# Working through an antibody interface with a DUF3224 protein

The target is a DUF3224 domain-containing protein from Sphaerobolus stellatus: MSSTSIKGTISSDPFGSSPTARFIFVMNGKPNGTFVANNNVALTPFKSTSALFTYDEEAALGGTNAYSGTIGAGKFSVTLEDNSTLTADIVGGPADSQSISGSGNWQFALSPH

The starting binder is an antibody Fv: VH: QVQLVQSGAEVKKPGSSVKVSCKASGGSISNIDLSWVRQAPGQGLEWMGWILQSFGTINYAQKFQGRVIITADESSNTAYMELNSLKSEDTAVYYCAKLKVYADLEIPRIVTLVPDIWGQGTMVTVSS VL: DIVLTQTPLSLPVSLGDQASISCRSSQSIVSSNGKTYVHWYLQKPGQSPKLLIYKVSNRASGVPDRFSGSGSGTDFTLKISRVEAEDLGVYFCSQLDPNNVITFGAGTKLELK

Backbone model:
């Protein structure tokens, strides 16, 4: 099975005094796509300019996708329900590694043909 | 998990219009990729069109182009299919169905669409 | 325009029989990964269709392993190893054509002799 990796950025959304329950992954350049995610538990804000989304031909790329994984100690790693992954070295987030779970939604600018 | 609940049965006269609703729960309609499919009595399934919220696109089957309008309303969490200029052959059960989208992001295009969660159906009867 | 031809249109069986249903497309629809995809549904009387098999051979969640799918190119098959009463109904295949049109076969009615 071949896999494809797409570079992008992750940022908590939004800032402010409250912990953030959301993050947004944005693909750099082509293709243009975003994953808007809601964590089950609010976390210390985090971001990365070196995030990587990895998928293969079995991934369902659209609509809503659940995820689970780990965040903390400068790392972020989640697996979506279709076995695609979103990984990054992060600035911020929890000091110690902990579980993360939630669901998110894809938005793409794809040609129909 | 997403659930889709459709509006009730309707009886219509030829030449009129019908607007079938599909209310989502367990998710926001603005994030749901959705298809409309109909089934005439004793017949097979006939695709009418889809709205892909994930991709910001709408596509209609050629047969229905100009007669069908597919929309989504975020405030009521409801999608709609409106079919105009009804004829007796439009008598059918109308379904909404959530789509799973499989796409190639390097050659950005849709690979396949899978209707996986279906509403209960809405019977529309067109008679004089 | 793609036409999906299902055979047989009616399949009388006894409980415990093996059943085999064919879906043939009028032309091969090849995705960017070199593969052709077909999906299978069961519709019981008075109910909406239920997804059984997606992308040729993948069973949907909760579908028993007595259901299997296979095929490539223009020829696809759904098999039921041992028919149970709950398997009776109309089976449909579907494909997405190159113009993003969802096409369904006419259906195969699996019924008791």
């Amino acid at each position: 099975m071949s896999s494809t990796s797409i570079k992008g950025t992750i940022s908590s959304d939004p800032f402010g005094s409250s912990p953030t329950a959301r993050f947004i992954f944005v693909m750099n350049g082509k293709p243009n796509g975003t994953f808007v995610a809601n964590n089950n538990v609010a976390l210390t804000p985090f971001k990365s300019t070196s995030a990587l989304f990895t998928y293969d031909e079995e991934a369902a790329l659209g609509g809503t996708n659940a995820y689970s994984g780990t965040i903390g100690a400068g790392k972020f790693s989640v697996t979506l329900e279709d076995n695609s992954t979103l990984t990054a070295d992060i600035v911020g987030g929890p000091a110690d590694s902990q579980s993360i779970s939630g669901s998110g939604n894809w938005q793409f600018a794809l040609s129909p043909h | 998990q997403v659930q889709l609940v459709q509006s009730g049965a309707e009886v219509k006269k030829p030449g009129s219009s019908v607007k079938v609703s599909c209310k989502a729960s367990g998710g926001s309609i603005s994030n749901i990729d959705l298809s409309w499919v109909r089934q005439a009595p004793g017949q097979g399934l006939e695709w009418m069109g889809w709205i892909l919220q994930s991709f910001g696109t709408i596509n209609y089957a050629q047969k229905f182009q100009g007669r069908v309008i597919i929309t989504a309303d975020e405030s009521s969490n409801t999608a709609y299919m409106e079919l105009n200029s009804l004829k007796s052959e439009d008598t059918a059960v109308y379904y909404c169905a959530k789509l799973k989208v499989y796409a190639d992001l390097e050659i950005p295009r849709i690979v396949t669409l899978v209707p996986d969660i279906w509403g209960q159906g809405t019977m529309v009867t067109v008679s004089s | 325009d793609i036409v999906l031809t299902q055979t047989p249109l009616s399949l009388p069986v006894s409980l415990g029989d093996q059943a085999s249903i064919s879906c043939r497309s009028s032309q091969s629809i090849v995705s960017s990964n070199g593969k052709t995809y077909v999906h299978w549904y069961l519709q019981k009387p008075g109910q909406s269709p239920k997804l059984l098999i997606y992308k040729v051979s993948n069973r949907a969640s909760g579908v028993p392993d007595r259901f299997s799918g296979s095929g490539s190119g223009t020829d696809f098959t759904l098999k039921i190893s041992r028919v149970e009463a709950e398997d009776l109904g109309v089976y449909f295949c579907s494909q997405l054509d190159p113009n993003n049109v969802i096409t369904f076969g006419a259906g195969t009615k699996l019924e008791l002799k």

Antibody residues are marked HC (heavy chain) or LC (light chain) and numbered sequentially along each chain; unmarked residues are the target's. The site includes a loop running from acidic Glu57 and Glu58 through Leu61 to Gly63, the Asn105–Ala109 strand and following tail, and Pro31 and Tyr55.

All structures and outcomes here are computed predictions, with no binding measured.

## Around the Glu57–Gly63 loop

Step 1. Problem: LC Lys55 forms a salt bridge with Glu58 and a hydrogen bond to the Glu57 backbone. What does LC Lys55Ser do?

Solution: Predicted affinity decreases, and the antibody has no reliable placement. Serine probably lacks the reach and charge for these contacts.

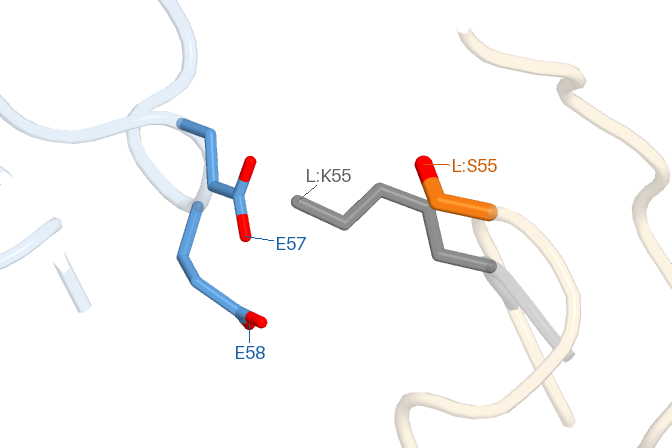
LC Lys55Ser beside Glu57 and Glu58, with the old side chain gray, the new one orange and target residues blue. Each close-up shows one of several predicted models, with close polar atoms joined by dashes; the discussion ignores those that don't recur across predictions.

Step 2. Problem: HC Phe55 rests against Gly62, Phe108 and Leu110, HC Asp104 grazes Tyr55, and LC Pro98 makes no lasting contact. How does HC Phe55Gln/HC Asp104Glu/LC Pro98Val fare?

Solution: Predicted binding is reduced, and the new contacts are uncertain. Lost aromatic packing is a plausible cause, though the mutations are not separated.

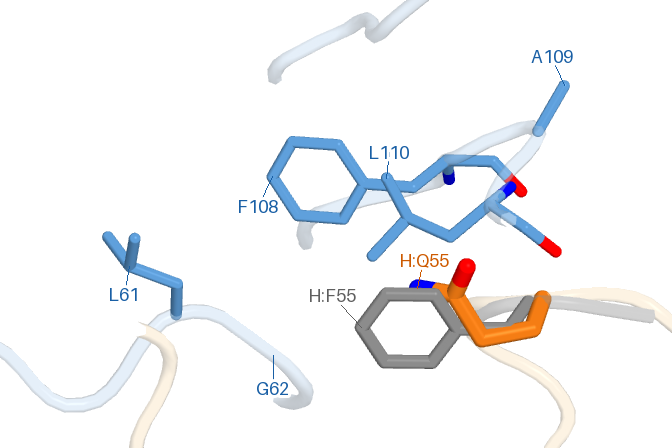
HC Phe55Gln, overlaid on the earlier pose, near Gly62, Phe108 and Leu110.

Step 3. Problem: HC Tyr102 lies along Glu58, Ala59 and Ala60, HC Ala103 brushes Tyr55 and Leu61, and LC Lys35 pairs with Glu57. What follows from HC Tyr102Leu/HC Ala103Val/LC Lys35Tyr?

Solution: The modelled interface deteriorates, leaving no dependable arrangement. Losing both a broad ring and a salt bridge may contribute.

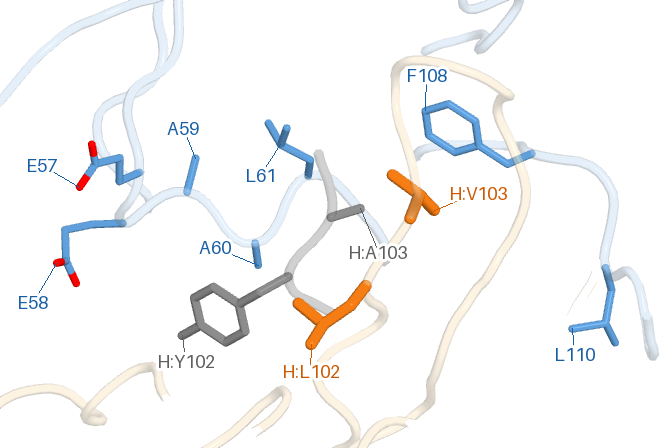
HC Tyr102Leu/HC Ala103Val beside Glu57 through Leu61.

Step 4. Problem: LC Lys55Asn offers an amide where lysine meets Glu57 and Glu58. What happens?

Solution: This mutation is expected to reduce affinity. No clear pose emerges; asparagine can donate hydrogen bonds but, like serine, is short and neutral.

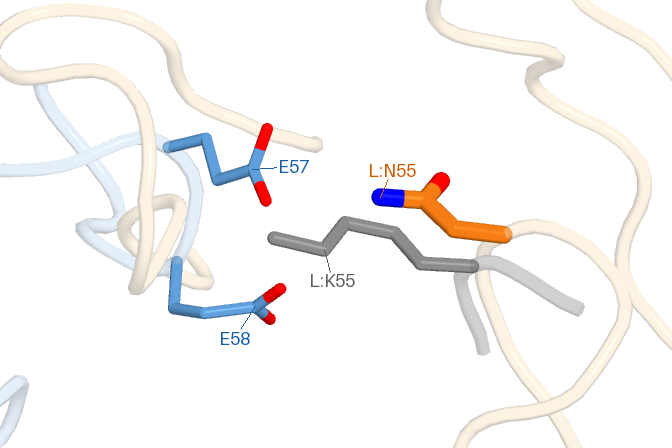
LC Lys55Asn, overlaid on the earlier pose, near Glu57 and Glu58.

Step 5. Problem: HC Asp33 hydrogen-bonds to the Gly63 backbone. HC Leu105 nestles among Pro31, Tyr55, Leu61 and Phe108, its backbone bonding to Tyr55, while LC Tyr37 skims Glu57. What about HC Asp33Thr/HC Leu105Ile/LC Tyr37Phe?

Solution: Predicted affinity decreases, with the geometry unresolved. Isoleucine branches nearer the backbone and may fit differently, but either accompanying mutation could be responsible.

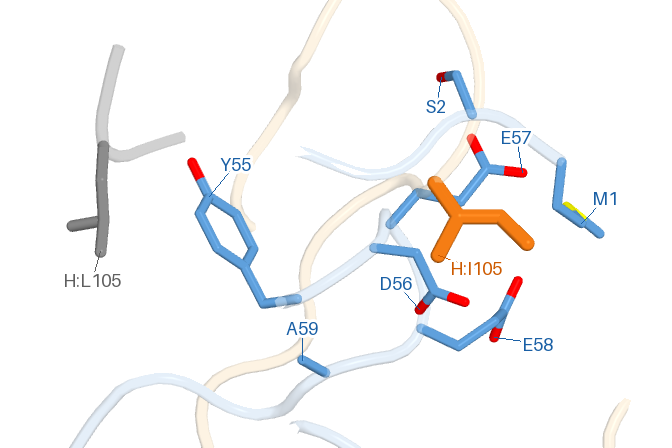
HC Leu105Ile, overlaid on the earlier pose, with Tyr55 through Ala59.

## The Phe108 strand and its surroundings

Step 6. Problem: The HC Gln53 backbone bonds to Gln107. HC Lys100 lightly contacts Ala60 and Glu81, as HC Asp104 does Tyr55. How does HC Gln53Val/HC Lys100Gly/HC Asp104Met compare?

Solution: The modelled interface deteriorates. No trustworthy contacts are available to explain why, although glycine might loosen the CDR-H3 loop.

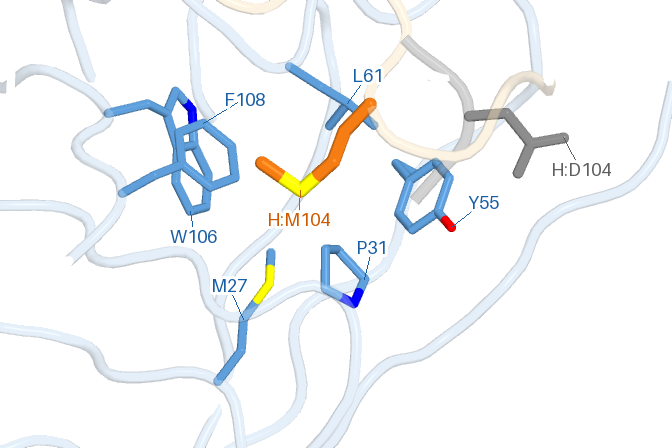
HC Asp104Met with Pro31, Tyr55, Leu61 and Phe108.

Step 7. Problem: HC Ser54 sits against Gly62, hydrogen-bonds to the Gly63 backbone and pairs backbone to backbone with Phe108. What does HC Ser54Tyr do?

Solution: Predicted binding is reduced, and the docking is uncertain. Such a close approach between backbones probably leaves little room for a ring.

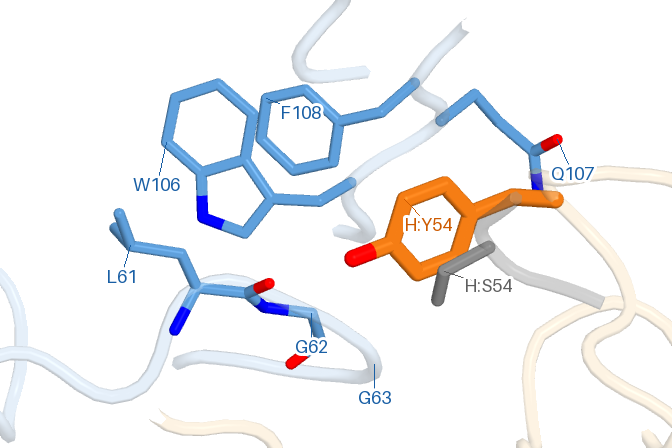
HC Ser54Tyr, overlaid on the earlier pose, near Gly62, Gly63 and Phe108.

Step 8. Problem: HC Ser54Trp/HC Val101Ile/LC Lys55His changes that serine, a valine whose backbone bonds to Leu61, and the lysine paired with Glu58. What is the effect?

Solution: Predicted affinity decreases, without a settled pose. Tryptophan may crowd the target, and mostly neutral histidine may give up the salt bridge.

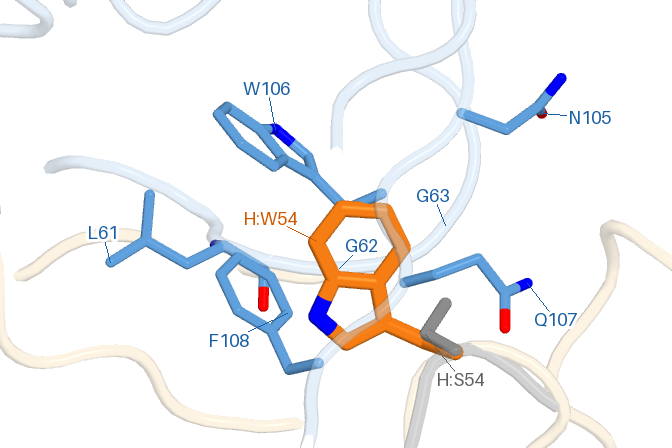
HC Ser54Trp, overlaid on the earlier pose, near Gly62, Gly63 and Phe108.

Step 9. Problem: HC Leu105 meets the hydrophobic patch around Phe108 and bonds to Tyr55 through its backbone. How does HC Leu105Pro fare?

Solution: The modelled interface deteriorates, and its contacts cannot be assigned. Proline has less reach and constrains the backbone, either of which could matter.

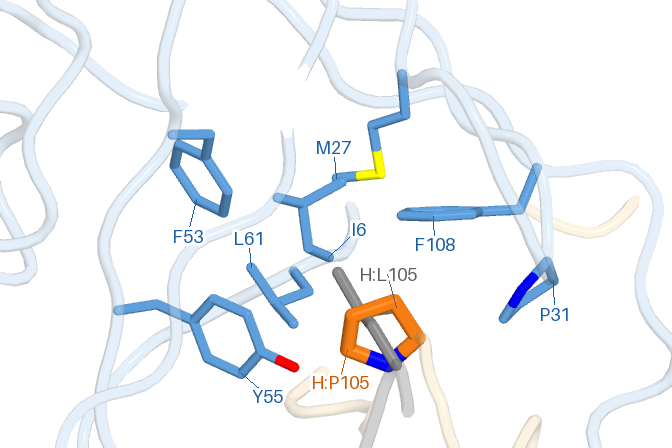
HC Leu105Pro among Pro31, Tyr55, Leu61 and Phe108.

Step 10. Problem: HC Asp33 bonds to Gly63, HC Arg109 grazes Leu110 and Ser111, and LC Asn33 hydrogen-bonds to Glu57. What comes of HC Asp33Asn/HC Arg109Thr/LC Asn33Asp?

Solution: The combination is expected to reduce affinity. Placement is unreliable, so repulsion between LC Asp33 and Glu57 is only one possibility.

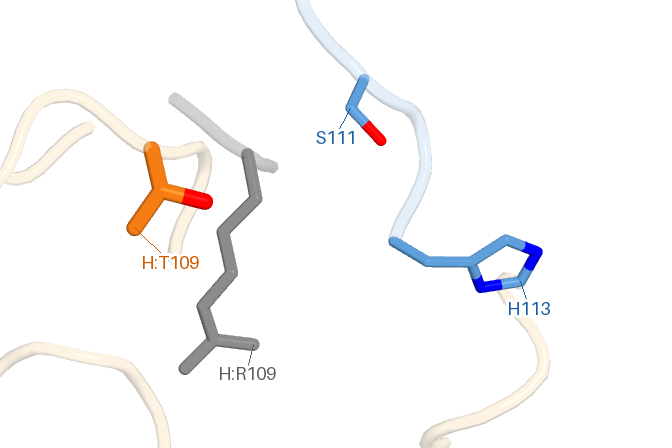
HC Arg109Thr, overlaid on the earlier pose, near Ser111 and His113.

Step 11. Problem: HC Ser54Arg/HC Leu105Ile/LC Lys35Gln alters residues touching Gly62, the hydrophobic patch and Glu57, respectively. What would you expect?

Solution: Predicted binding is reduced, with no well-defined complex. Crowding, altered branching and a lost charge pair could each play a part.

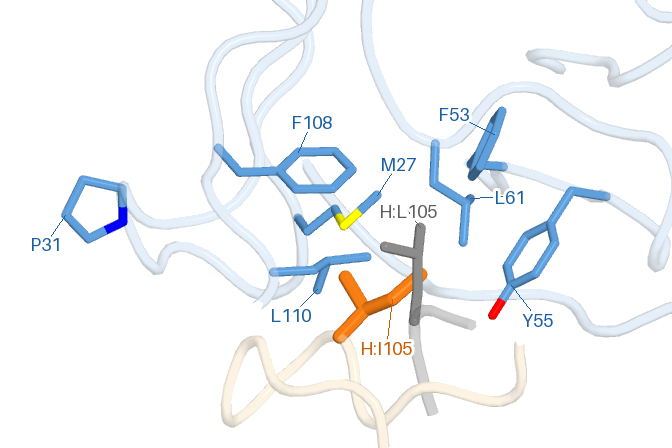
HC Leu105Ile among Pro31, Tyr55, Leu61 and Phe108.

Step 12. Problem: HC Ser54Gln keeps a polar side chain beside Gly62, Gly63 and Phe108. What results?

Solution: Predicted affinity decreases. The pose is doubtful, but tyrosine, tryptophan, arginine and glutamine are all larger than serine, suggesting a size limit.

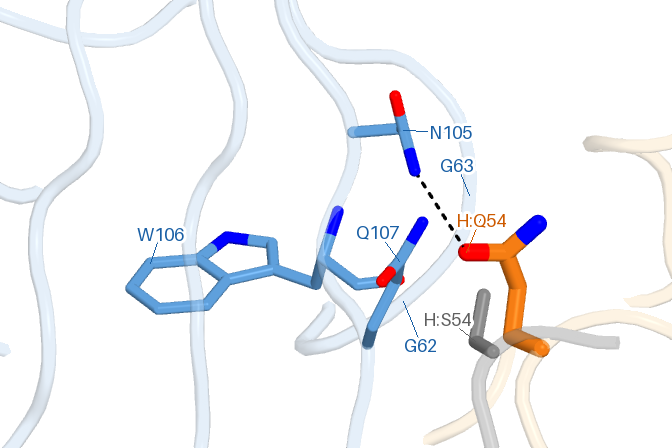
HC Ser54Gln near Gly62, Gly63 and Gln107.

Step 13. Problem: HC Phe55Leu keeps a hydrophobic residue facing Gly62, Phe108 and Leu110. How does it compare?

Solution: The modelled interface deteriorates, and no convincing placement appears. Together with the glutamine in step 2, this suggests that the broad ring matters.

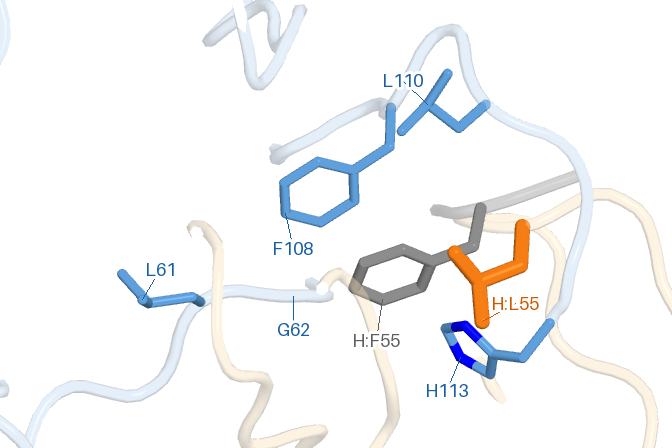
HC Phe55Leu near Gly62, Phe108 and Leu110.

## Along CDR-H3

Step 14. Problem: HC Ala103 brushes Tyr55 and Leu61, HC Asp104 skims Tyr55, and LC Asn33 bonds to Glu57. What does HC Ala103Val/HC Asp104Lys/LC Asn33Ser do?

Solution: Predicted binding is improved, and this variant replaces the start as the running best. HC Val103 leans on Leu61 and pairs backbones with Ala59, HC Lys104 just reaches Glu57, and LC Ser33 has no stable contact.

Elsewhere, hydrogen bonds form from HC Glu106 to Tyr55 and from HC Asn31 to Gly63, while HC Ser54 loses its Gly63 bond. HC Leu105 trades Leu61 for Ala59, which HC Tyr102 releases. Extra hydrophobic surface and a positive charge near the acidic loop may help, but no mutation can be credited alone.

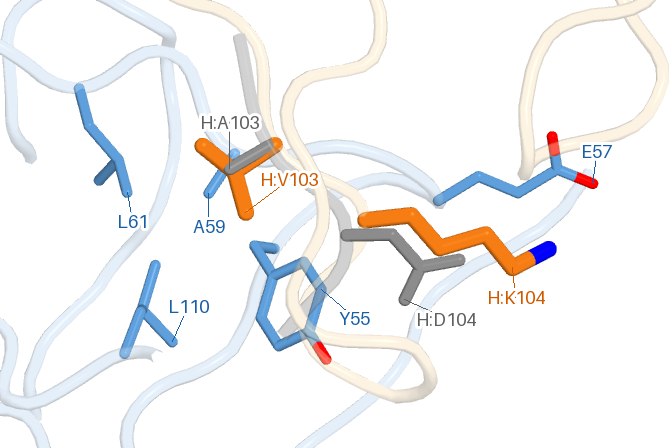
HC Ala103Val/HC Asp104Lys near Tyr55, Glu57, Ala59 and Leu61.

Step 15. Problem: In the running best, HC Pro108 makes only glancing contact with Pro31 and Ser111. What happens with HC Pro108Asp?

Solution: Predicted affinity increases greatly, and the mutation joins the running best. HC Asp108 lies against Leu110. HC Asn31 hydrogen-bonds to Asn105 and swaps its Gly63 bond for packing, and the HC Gln53 backbone regains Gln107. HC Val103 loses its bond to Ala59, and HC Leu105 its packing there.

The aspartate forms no salt bridge, so its own contacts hardly explain the gain. Removing proline may let the loop settle differently.

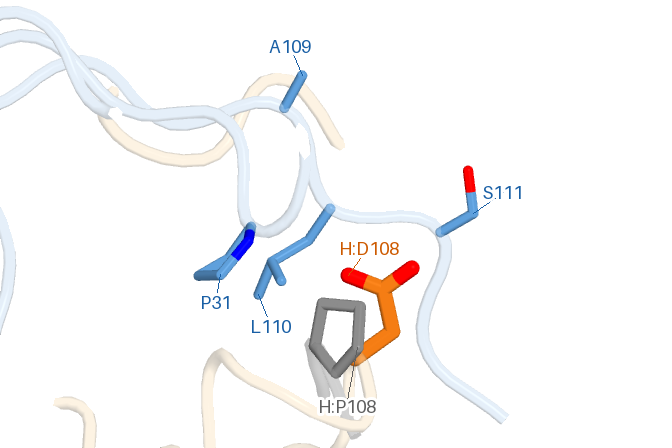
HC Pro108Asp near Pro31, Leu110 and Ser111.

Step 16. Problem: HC Leu105 now contacts Ile6, Pro31, Tyr55, Leu61 and Phe108. What does HC Leu105Ala do?

Solution: Predicted binding is sharply reduced, so the running best stands. HC Ala105 keeps the backbone bond and still meets Tyr55 and Phe108, but misses Ile6, Pro31 and Leu61. Backbone bonds from HC Gln53 to Gln107 and HC Phe55 to Leu110 also disappear. New contacts, including an HC Lys100 salt bridge with Glu81, apparently cannot make up for an underfilled hydrophobic patch.

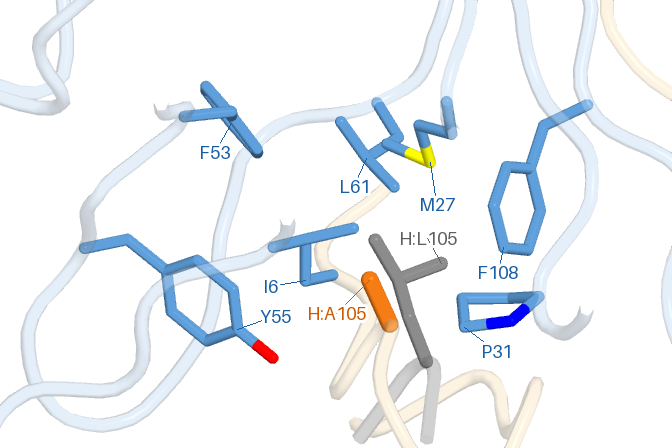
HC Leu105Ala among Ile6, Pro31, Tyr55, Leu61 and Phe108.

## The whole interface

The best design carries HC Ala103Val/HC Asp104Lys/HC Pro108Asp/LC Asn33Ser, a set expected to enhance affinity greatly over the start: VH: QVQLVQSGAEVKKPGSSVKVSCKASGGSISNIDLSWVRQAPGQGLEWMGWILQSFGTINYAQKFQGRVIITADESSNTAYMELNSLKSEDTAVYYCAKLKVYVKLEIDRIVTLVPDIWGQGTMVTVSS VL: DIVLTQTPLSLPVSLGDQASISCRSSQSIVSSSGKTYVHWYLQKPGQSPKLLIYKVSNRASGVPDRFSGSGSGTDFTLKISRVEAEDLGVYFCSQLDPNNVITFGAGTKLELK

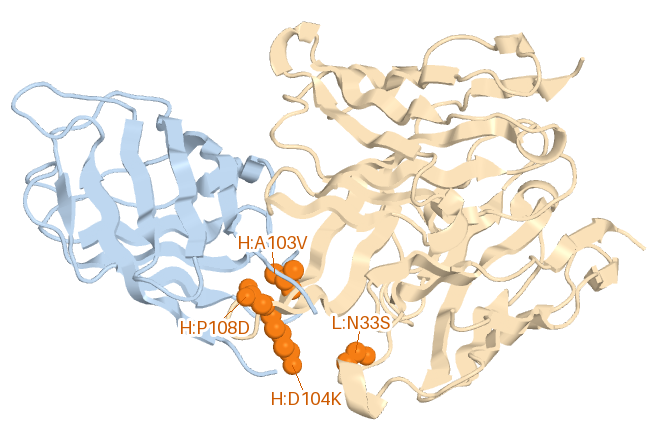
The final complex, with the target pale blue, the binder pale orange and mutated side chains as orange spheres.

The predictions favor leucine at HC 105 to fill the hydrophobic patch, an aromatic ring at HC 55 against Phe108 and Leu110, a small serine at HC 54 beside Gly62 and Gly63, and a long, positive lysine at LC 55 for Glu58. They also favor HC Val103, HC Lys104 and LC Ser33 as a group and, on that background, aspartate over proline at HC 108.

They disfavor bulk at HC 54, loss of the ring at HC 55, alanine or proline at HC 105, and shorter, neutral side chains at LC 55.